The binder, an antibody Fv, covers a patch of helices and adjoining loops on a peptidoglycan binding-like domain-containing protein from Monoglobus. The surface mixes charged side chains, aliphatic ones and exposed backbone.

Target sequence: MWSINDDMRNIFELQVMLRELNRTLGIRLINPDGIFDHETTEAVTQVQKIAGIEPPNGEVDLLTWNEIVSLFRG

Starting Fv: VH: EVQLQQSGPELVKPGASVKMSCKASGYNAYSGVIHWVKQKPGQGLEWIGYINFLRDKTKYNEKFKGKATLTSDKSSSTAYMELSSLTSEDSAVYYCAREQDDMYWGQGTLVTVSA VL: DIVMTQSPATLSVTPGDRVSLSCRASQSISYNLHWYRQKSHESPRLLIKYASTRASGIPSRFSGSGSGSDFTLSINSVEPEDVGVYYCQNNYGSLTTFGSGTKLEIK

Modelled complex:
Amino acid sequence: MWSINDDMRNIFELQVMLRELNRTLGIRLINPDGIFDHETTEAVTQVQKIAGIEPPNGEVDLLTWNEIVSLFRG
Amino acid sequence: EVQLQQSGPELVKPGASVKMSCKASGYNAYSGVIHWVKQKPGQGLEWIGYINFLRDKTKYNEKFKGKATLTSDKSSSTAYMELSSLTSEDSAVYYCAREQDDMYWGQGTLVTVSA
Amino acid sequence: DIVMTQSPATLSVTPGDRVSLSCRASQSISYNLHWYRQKSHESPRLLIKYASTRASGIPSRFSGSGSGSDFTLSINSVEPEDVGVYYCQNNYGSLTTFGSGTKLEIK
Repeated sequence: MWSINDDMRNIFELQVMLRELNRTLGIRLINPDGIFDHETTEAVTQVQKIAGIEPPNGEVDLLTWNEIVSLFRG
Repeated sequence: EVQLQQSGPELVKPGASVKMSCKASGYNAYSGVIHWVKQKPGQGLEWIGYINFLRDKTKYNEKFKGKATLTSDKSSSTAYMELSSLTSEDSAVYYCAREQDDMYWGQGTLVTVSA
Repeated sequence: DIVMTQSPATLSVTPGDRVSLSCRASQSISYNLHWYRQKSHESPRLLIKYASTRASGIPSRFSGSGSGSDFTLSINSVEPEDVGVYYCQNNYGSLTTFGSGTKLEIK
């Protein structure tokens, strides 16, 4: 299973997208700092629930990543 | 700020169905997840399921599969729950609650099933 | 299903008391635990999300702690308006369950 626990750059890119999704979807506001923390997990879980991804476990698999990218782009 | 307005109380006969609504308004009203929760008089909260507006996907508590049907209308930001084959055990207040970052609850819909 | 066990069932207190309400999950749910208060004849209101984060507009006398399977809601100085039933909610995964509630009363 693919996951985002690679390096800080991938986490930072995720967080930038999630921060924009706060504005467009009302999810948790997070600070992009390259650290996959509790608030980042919360924001991912919220997107998963909004998008109907199962399970909404706060882990970024390929399906979750692709959905976040899709929502970010509009 | 998000507000949820639920449809008014229902008095129905056993064996009938009832469909209630939950209209979301405010910032980002068309996003998020709408949960439905049952509360019988003097009792606790029982989760029925949720539906999301964005993808129209549902998840049900197994206890309520076949009893409750969740639908939504994205254009009006309204979620619906239909309860079928009503019995006295279905008499309760039914809440909708919208999950995004916080959780906001509607005022509840009282359903009374009476012969 | 994950069973949420709350204790005590009823808590009788005097205004100004510090109180703690317990919620235990039958298996680990990490920090995926929310706390609600329901006043008589009202809808539930979110107090604490994700075990320890206060929801918008919730007074600082409310705090939450714990992770895994044992969680605590604390009210550091109970006020008369805090009377009601307190529920914990498992928010782990796609299935959710509520505890049976703790009724907070004024003596």

All structures and effects on binding here come from a prediction model, with no measurement at the bench. Numbering runs sequentially along each chain and follows no antibody scheme. Binder residues carry the label VH or VL, and all others belong to the target. The parent is the best design so far.

## Mutant 1: VH 52 and 55

VH Asn52→Val and VH Arg55→Met both lie in CDR-H2. The asparagine hydrogen-bonds to the backbone of target Lys49 and Ile50, while the arginine rests against Ala51 and pairs with Glu67. The mutant is a much weaker predicted hit than the parent, with no reliable pose. Neither new side chain can form those polar bonds, a likely cause.

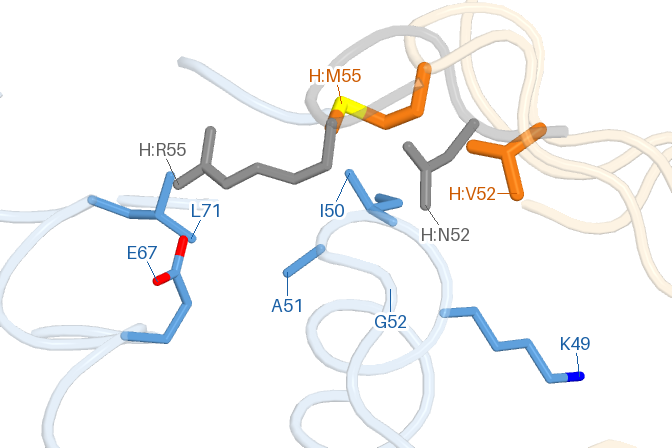
VH Asn52→Val and VH Arg55→Met near target Lys49, Ile50, Ala51 and Glu67, with old side chains gray, new ones orange and target residues blue. Here and below, any dashes link polar atoms that lie close in one sampled model; the text follows the consensus of the predictions, so the two can differ.

## Mutant 2: VH 28 and 99, VL 31

VH Asn28→Asp, VH Glu99→Val and VL Tyr31→Arg replace residues that touch Leu25, form a salt bridge with target Lys49, and lie against His38, respectively. Predicted affinity shows a large loss, and the model cannot place the binder confidently. The missing salt bridge is one suspect, though the substitutions cannot be separated.

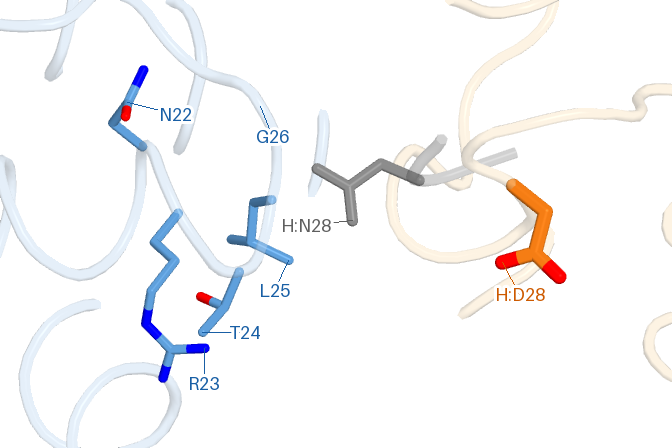
VH Asn28→Asp, overlaid on the parent's pose, near target Arg23 and Leu25.

## Mutant 3: VH 52 and 57, VL 94

VH Asn52→Trp changes the backbone-bonding asparagine, VH Lys57→Asn a residue against Gly52, and VL Ser94→Phe one that bonds to Glu54 and touches Pro56. The prediction places the mutant far below the parent, without a dependable pose. Bulky rings may fit poorly where small polar groups sat.

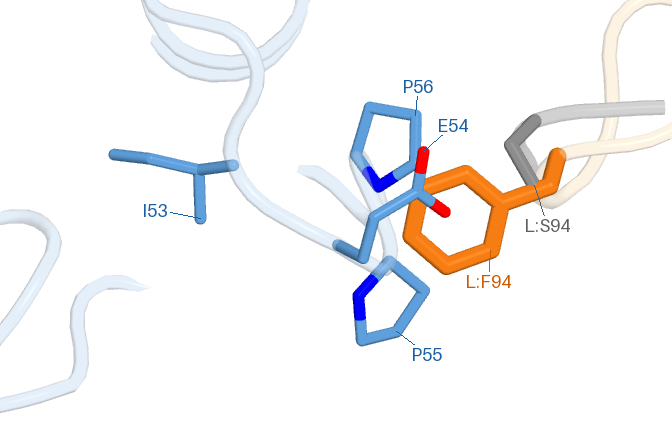
VL Ser94→Phe, overlaid on the parent's pose, near target Glu54, Pro55 and Pro56.

## Mutant 4: VL 31 and 91

VL Tyr31→Ile alters the CDR-L1 contact with His38, and VL Asn91→Asp the CDR-L3 hydrogen bond to target Lys49. The model expects binding to rise, and this becomes the parent.

The isoleucine reaches Thr41 as well as His38. The aspartate forms a salt bridge with the lysine, plausibly improving on a neutral bond by adding charge attraction. Glu54 also changes partners, from VH Tyr50 to VH Lys59.

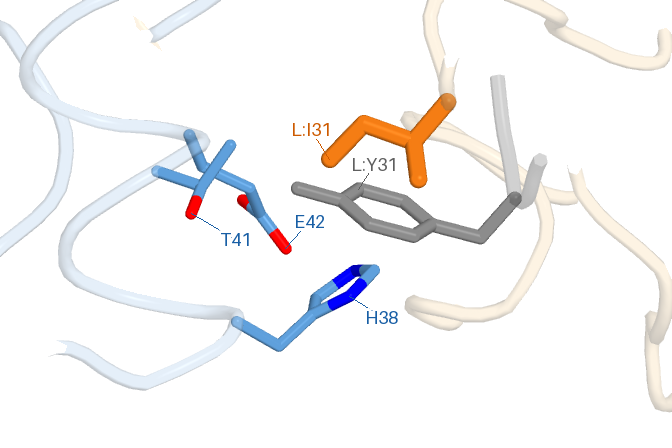
VL Tyr31→Ile beside target His38, Thr41 and Glu42.

## Mutant 5: VH 101 and 103

VH Asp101→Asn and VH Met103→Thr lie in CDR-H3. The aspartate bonds to Gly26 and Gln46 and rests on Ile27 and Arg28, close to the like-charged Glu42. The methionine makes no lasting contact. With both applied, predicted binding goes up, and both carry forward.

The asparagine keeps the Ile27, Arg28 and Gln46 contacts, and the threonine stays clear of the target. Removing a negative charge may free Glu42, which now pairs with framework VL Lys49. VL Ser52 also gains a bond to His38.

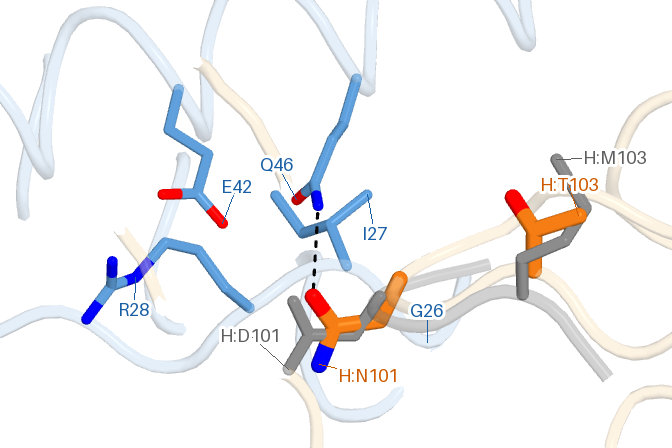
VH Asp101→Asn and VH Met103→Thr, with target Ile27, Arg28, Glu42 and Gln46.

## Mutant 6: VH 101, VL 91

VH Asn101→Asp and VL Asp91→Asn restore the starting residues at the Gln46 bond and the salt bridge to target Lys49. This is a weaker predicted hit than the parent. Only a backbone hydrogen bond now links VL 91 to the lysine. The aspartate again sits near Glu42, whose bridge to VL Lys49 disappears, so either charge change could contribute.

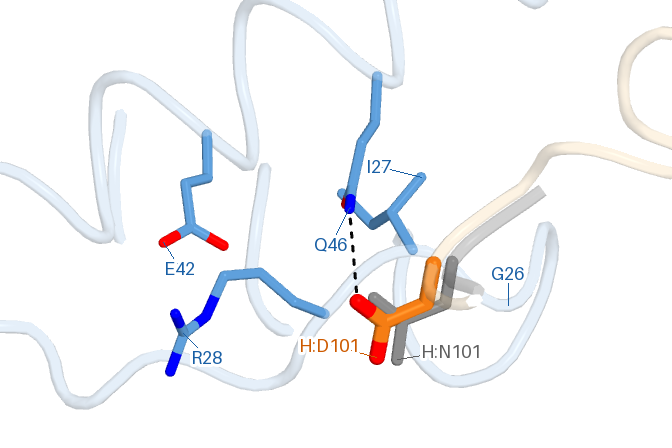
VH Asn101→Asp among target Arg28, Glu42 and Gln46.

## Mutant 7: VL 52 and 53

VL Ser52→Gly and VL Thr53→Trp replace CDR-L2 residues that hydrogen-bond to His38 and Glu42, respectively. Predicted affinity drops sharply, and no trustworthy pose emerges. Both hydroxyls are gone, and the tryptophan may crowd the helix.

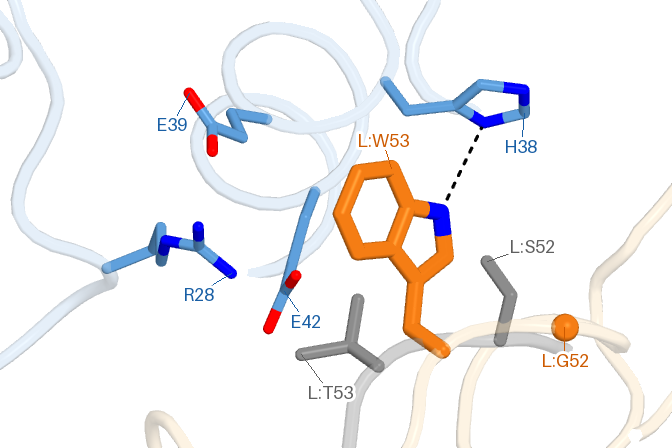
VL Ser52→Gly and VL Thr53→Trp near target His38 and Glu42.

## Mutant 8: VH 101, VL 93

VH Asn101→Asp, at the contact with Ile27, Arg28 and Gln46, now comes with VL Gly93→Thr, where the glycine grazes Pro55 and Pro56. The model puts it about level with the parent, which stays.

Both positions keep their contacts. The bridge from VL Lys49 to Glu42 is lost again, while small packing contacts appear elsewhere. Since the aspartate is tolerated here, the decline in mutant 6 probably owes more to losing VL Asp91.

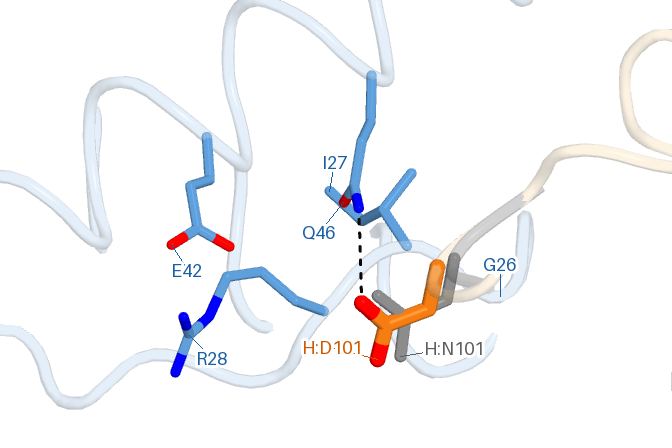
VH Asn101→Asp with target Ile27, Arg28, Glu42 and Gln46.

## Mutant 9: VL 50 and 91

VL Tyr50→Gly removes a ring that lies across Glu42, Thr45 and Gln46 and bonds to target Lys49. VL Asp91→Asn removes a salt bridge to that same lysine. Binding is expected to fall steeply, and the pose is uncertain. The pair likely strips away both broad packing and charge attraction.

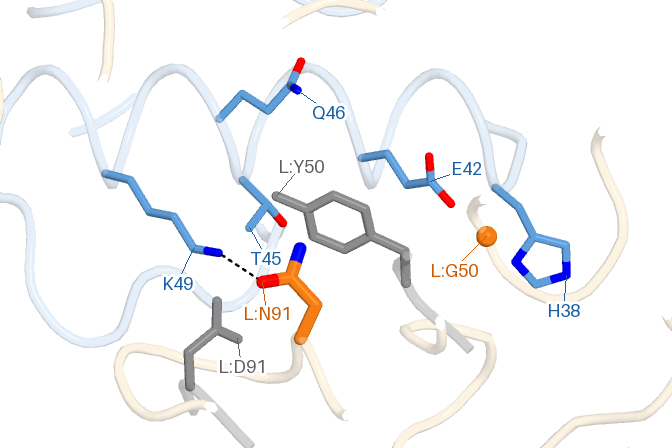
VL Tyr50→Gly and VL Asp91→Asn near target Glu42, Thr45, Gln46 and Lys49.

## Mutant 10: VH 101, VL 91

VH Asn101→Leu and VL Asp91→His replace polar partners of Gln46 and target Lys49. With these applied, predicted binding goes far down. The leucine only skims Gln46 and the Gly26 to Arg28 loop, and the histidine offers the lysine just a backbone bond. The outcome suggests that bulk cannot replace this hydrogen bonding and charge.

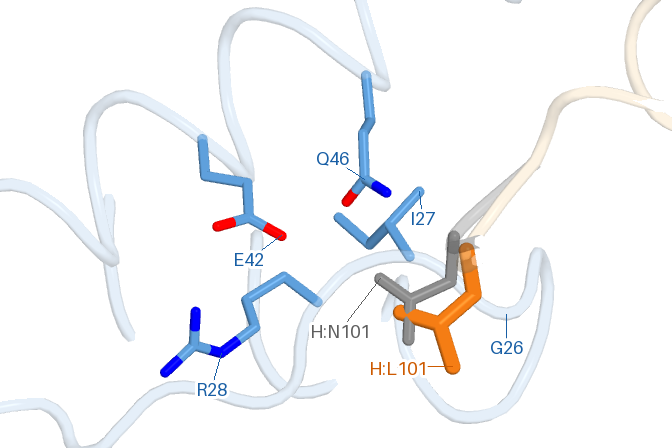
VH Asn101→Leu beside target Gly26, Ile27, Arg28 and Gln46.

## Mutant 11: VH 33, VL 53

VH Val33→Ile lengthens a CDR-H1 side chain that hardly reaches target Lys49. VL Thr53→Ser trims one that touches and bonds to Glu42. The result is a stronger predicted hit and becomes the parent.

The isoleucine settles against the lysine, probably along its aliphatic stem. The serine keeps the hydrogen bond, while VL Lys49 takes up packing on Glu42.

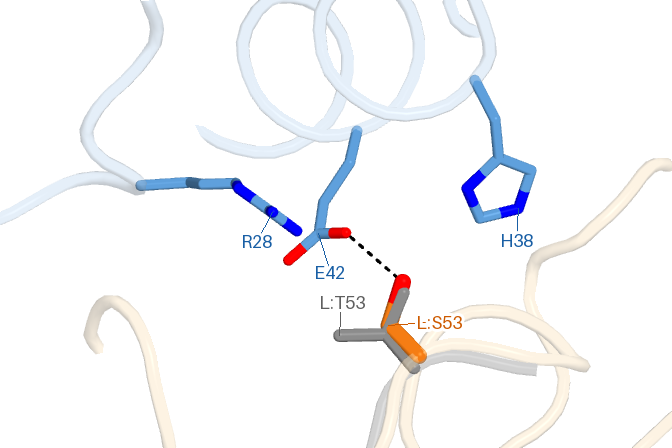
VL Thr53→Ser near target Arg28, His38 and Glu42.

## Mutant 12: VH 55, VL 31

VH Arg55→Gly removes a side chain that bonds to the Ala51 backbone and pairs with Glu67. VL Ile31→Thr changes the contact with His38 and Thr41. Predicted affinity suffers a large loss. Neither new residue holds the target, the pose shifts, and VH Leu54 leaves Ile50. The old residues may anchor separate edges of the site.

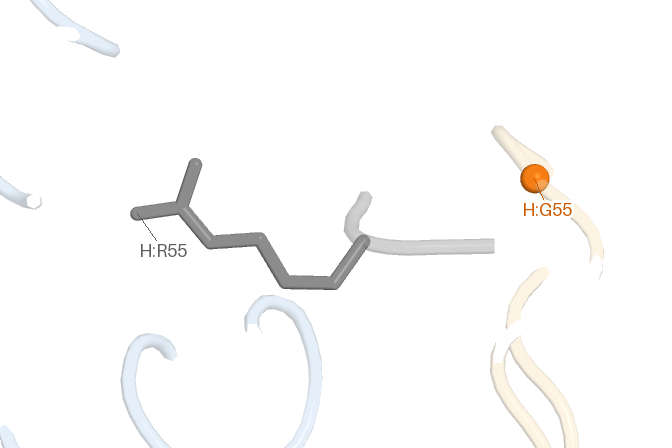
VH Arg55→Gly, with the parent overlaid on the new pose and no target residue near enough to draw.

## Mutant 13: VH 31 and 59

VH Ser31→Gly and VH Lys59→Pro change residues that, in this parent, only brush Leu25 and Glu54, respectively. The model ranks the mutant below the parent. The glycine makes glancing contacts, the proline none that last, and VH Glu99 stops packing on target Lys49. Contacts explain little here, though altered backbone flexibility may matter.

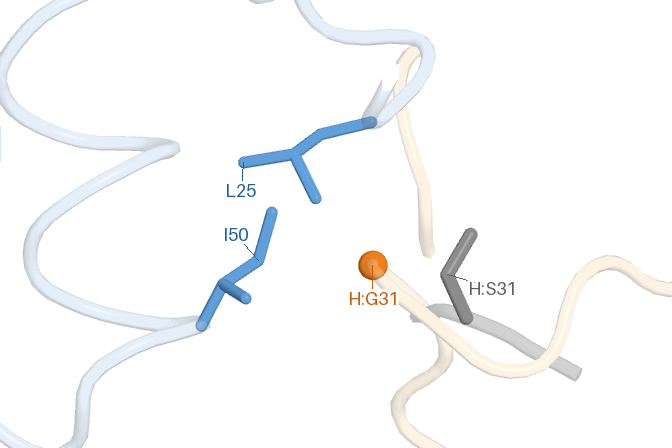
VH Ser31→Gly near target Leu25 and Ile50.

## Mutant 14: VH 27, VL 49

VH Tyr27→Asp replaces a faint contact with Arg23, and VL Lys49→Leu the salt bridge to Glu42. The model expects binding to fall sharply. Neither replacement engages the target, and VH Asn101 slips off Arg28. The lost bridge may contribute, but mutant 8 tolerates its absence, so it is unlikely to be the whole explanation.

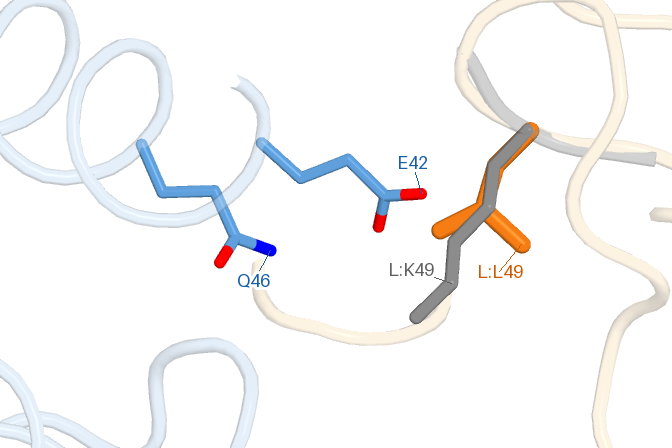
VL Lys49→Leu near target Glu42 and Gln46.

## Mutant 15: VL 31, 50 and 52

VL Ile31→Val shortens the side chain on His38 and Thr41, VL Tyr50→Asp replaces the ring across the helix, and VL Ser52→Asn changes a hydrogen-bond partner of His38. Together they send predicted binding far down, leaving no credible pose. As in mutant 9, the ring's packing is probably missed, and the aspartate may also repel Glu42.

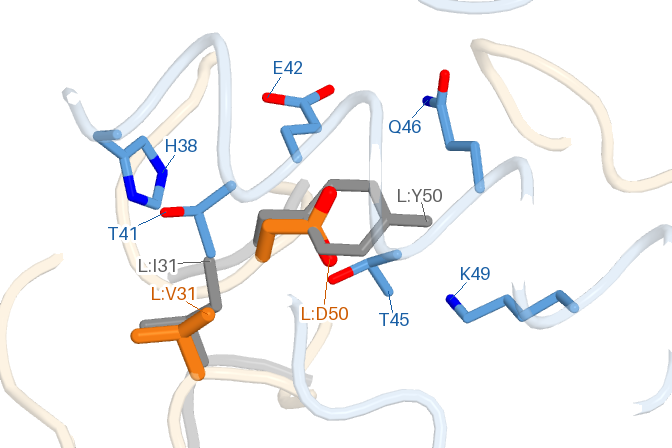
VL Tyr50→Asp and VL Ile31→Val near target His38, Thr41, Glu42 and Lys49.

## Mutant 16: VL 53 and 93

VL Ser53→Thr returns a methyl group to the residue bonding to Glu42, and VL Gly93→Thr adds a side chain at the fringe of Glu54 to Pro56. The predicted hit is comparable to the parent, which is kept.

VL Thr53 both bonds to and touches Glu42, while VL Thr93 only grazes Pro56. Either hydroxyl residue seems to serve at VL 53, hinting that VH Ile33 drives the gain in mutant 11.

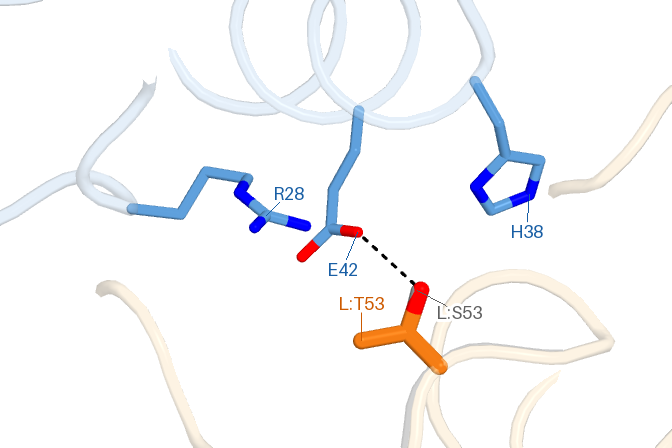
VL Ser53→Thr beside target His38 and Glu42.

## Mutant 17: VL 30, 94 and 95

VL Ser30→Gly and VL Ser94→Thr change residues in marginal contact with Asn57 and Glu54, respectively. VL Leu95→Pro changes one with no stable contact. Predicted affinity shows a gain, and all three are kept.

The threonine hydrogen-bonds to Glu54, while the glycine and proline stay off the target. The proline may stiffen CDR-L3 and help position that hydroxyl, although no substitution is tested alone.

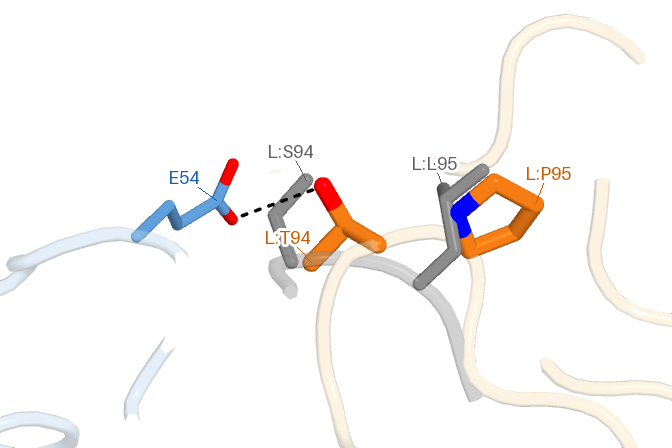
VL Ser94→Thr and VL Leu95→Pro with target Glu54.

## The resulting design and what the target favors

Mutant 17 is the best overall, predicted to bind far better than the start, with a confidently modelled interface. It carries VH Ile33, Asn101 and Thr103, and VL Gly30, Ile31, Ser53, Asp91, Thr94 and Pro95.

Final Fv: VH: EVQLQQSGPELVKPGASVKMSCKASGYNAYSGIIHWVKQKPGQGLEWIGYINFLRDKTKYNEKFKGKATLTSDKSSSTAYMELSSLTSEDSAVYYCAREQNDTYWGQGTLVTVSA VL: DIVMTQSPATLSVTPGDRVSLSCRASQSIGINLHWYRQKSHESPRLLIKYASSRASGIPSRFSGSGSGSDFTLSINSVEPEDVGVYYCQNDYGTPTTFGSGTKLEIK

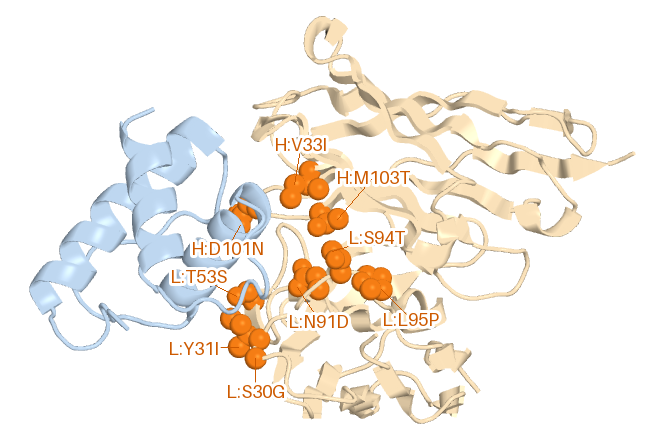
The final complex, with the target pale blue, the binder pale orange and side chains that differ from the start as orange spheres.

The predictions favor surrounding target Lys49 with acids at VH 99 and VL 91, an isoleucine at VH 33 and a tyrosine at VL 50 that also covers the helix. Along that helix, they favor VL Ile31 against His38 and Thr41, small hydroxyl residues at VL 52 and 53, and VL Lys49 opposite Glu42. VH 101 suits a short polar partner for Gln46, with asparagine retained and aspartate tolerated. Toward the edges, the favored design holds the Ile50 backbone with VH Asn52, Glu67 with VH Arg55, and Glu54 with VH Lys59 and VL Thr94.

The predictions argue against removing the acids around target Lys49, shrinking VL Tyr50 or VH Arg55, and putting bulky or nonpolar groups in place of small hydrogen-bonding residues. Because every mutant combines substitutions, these preferences remain inferences for any single position.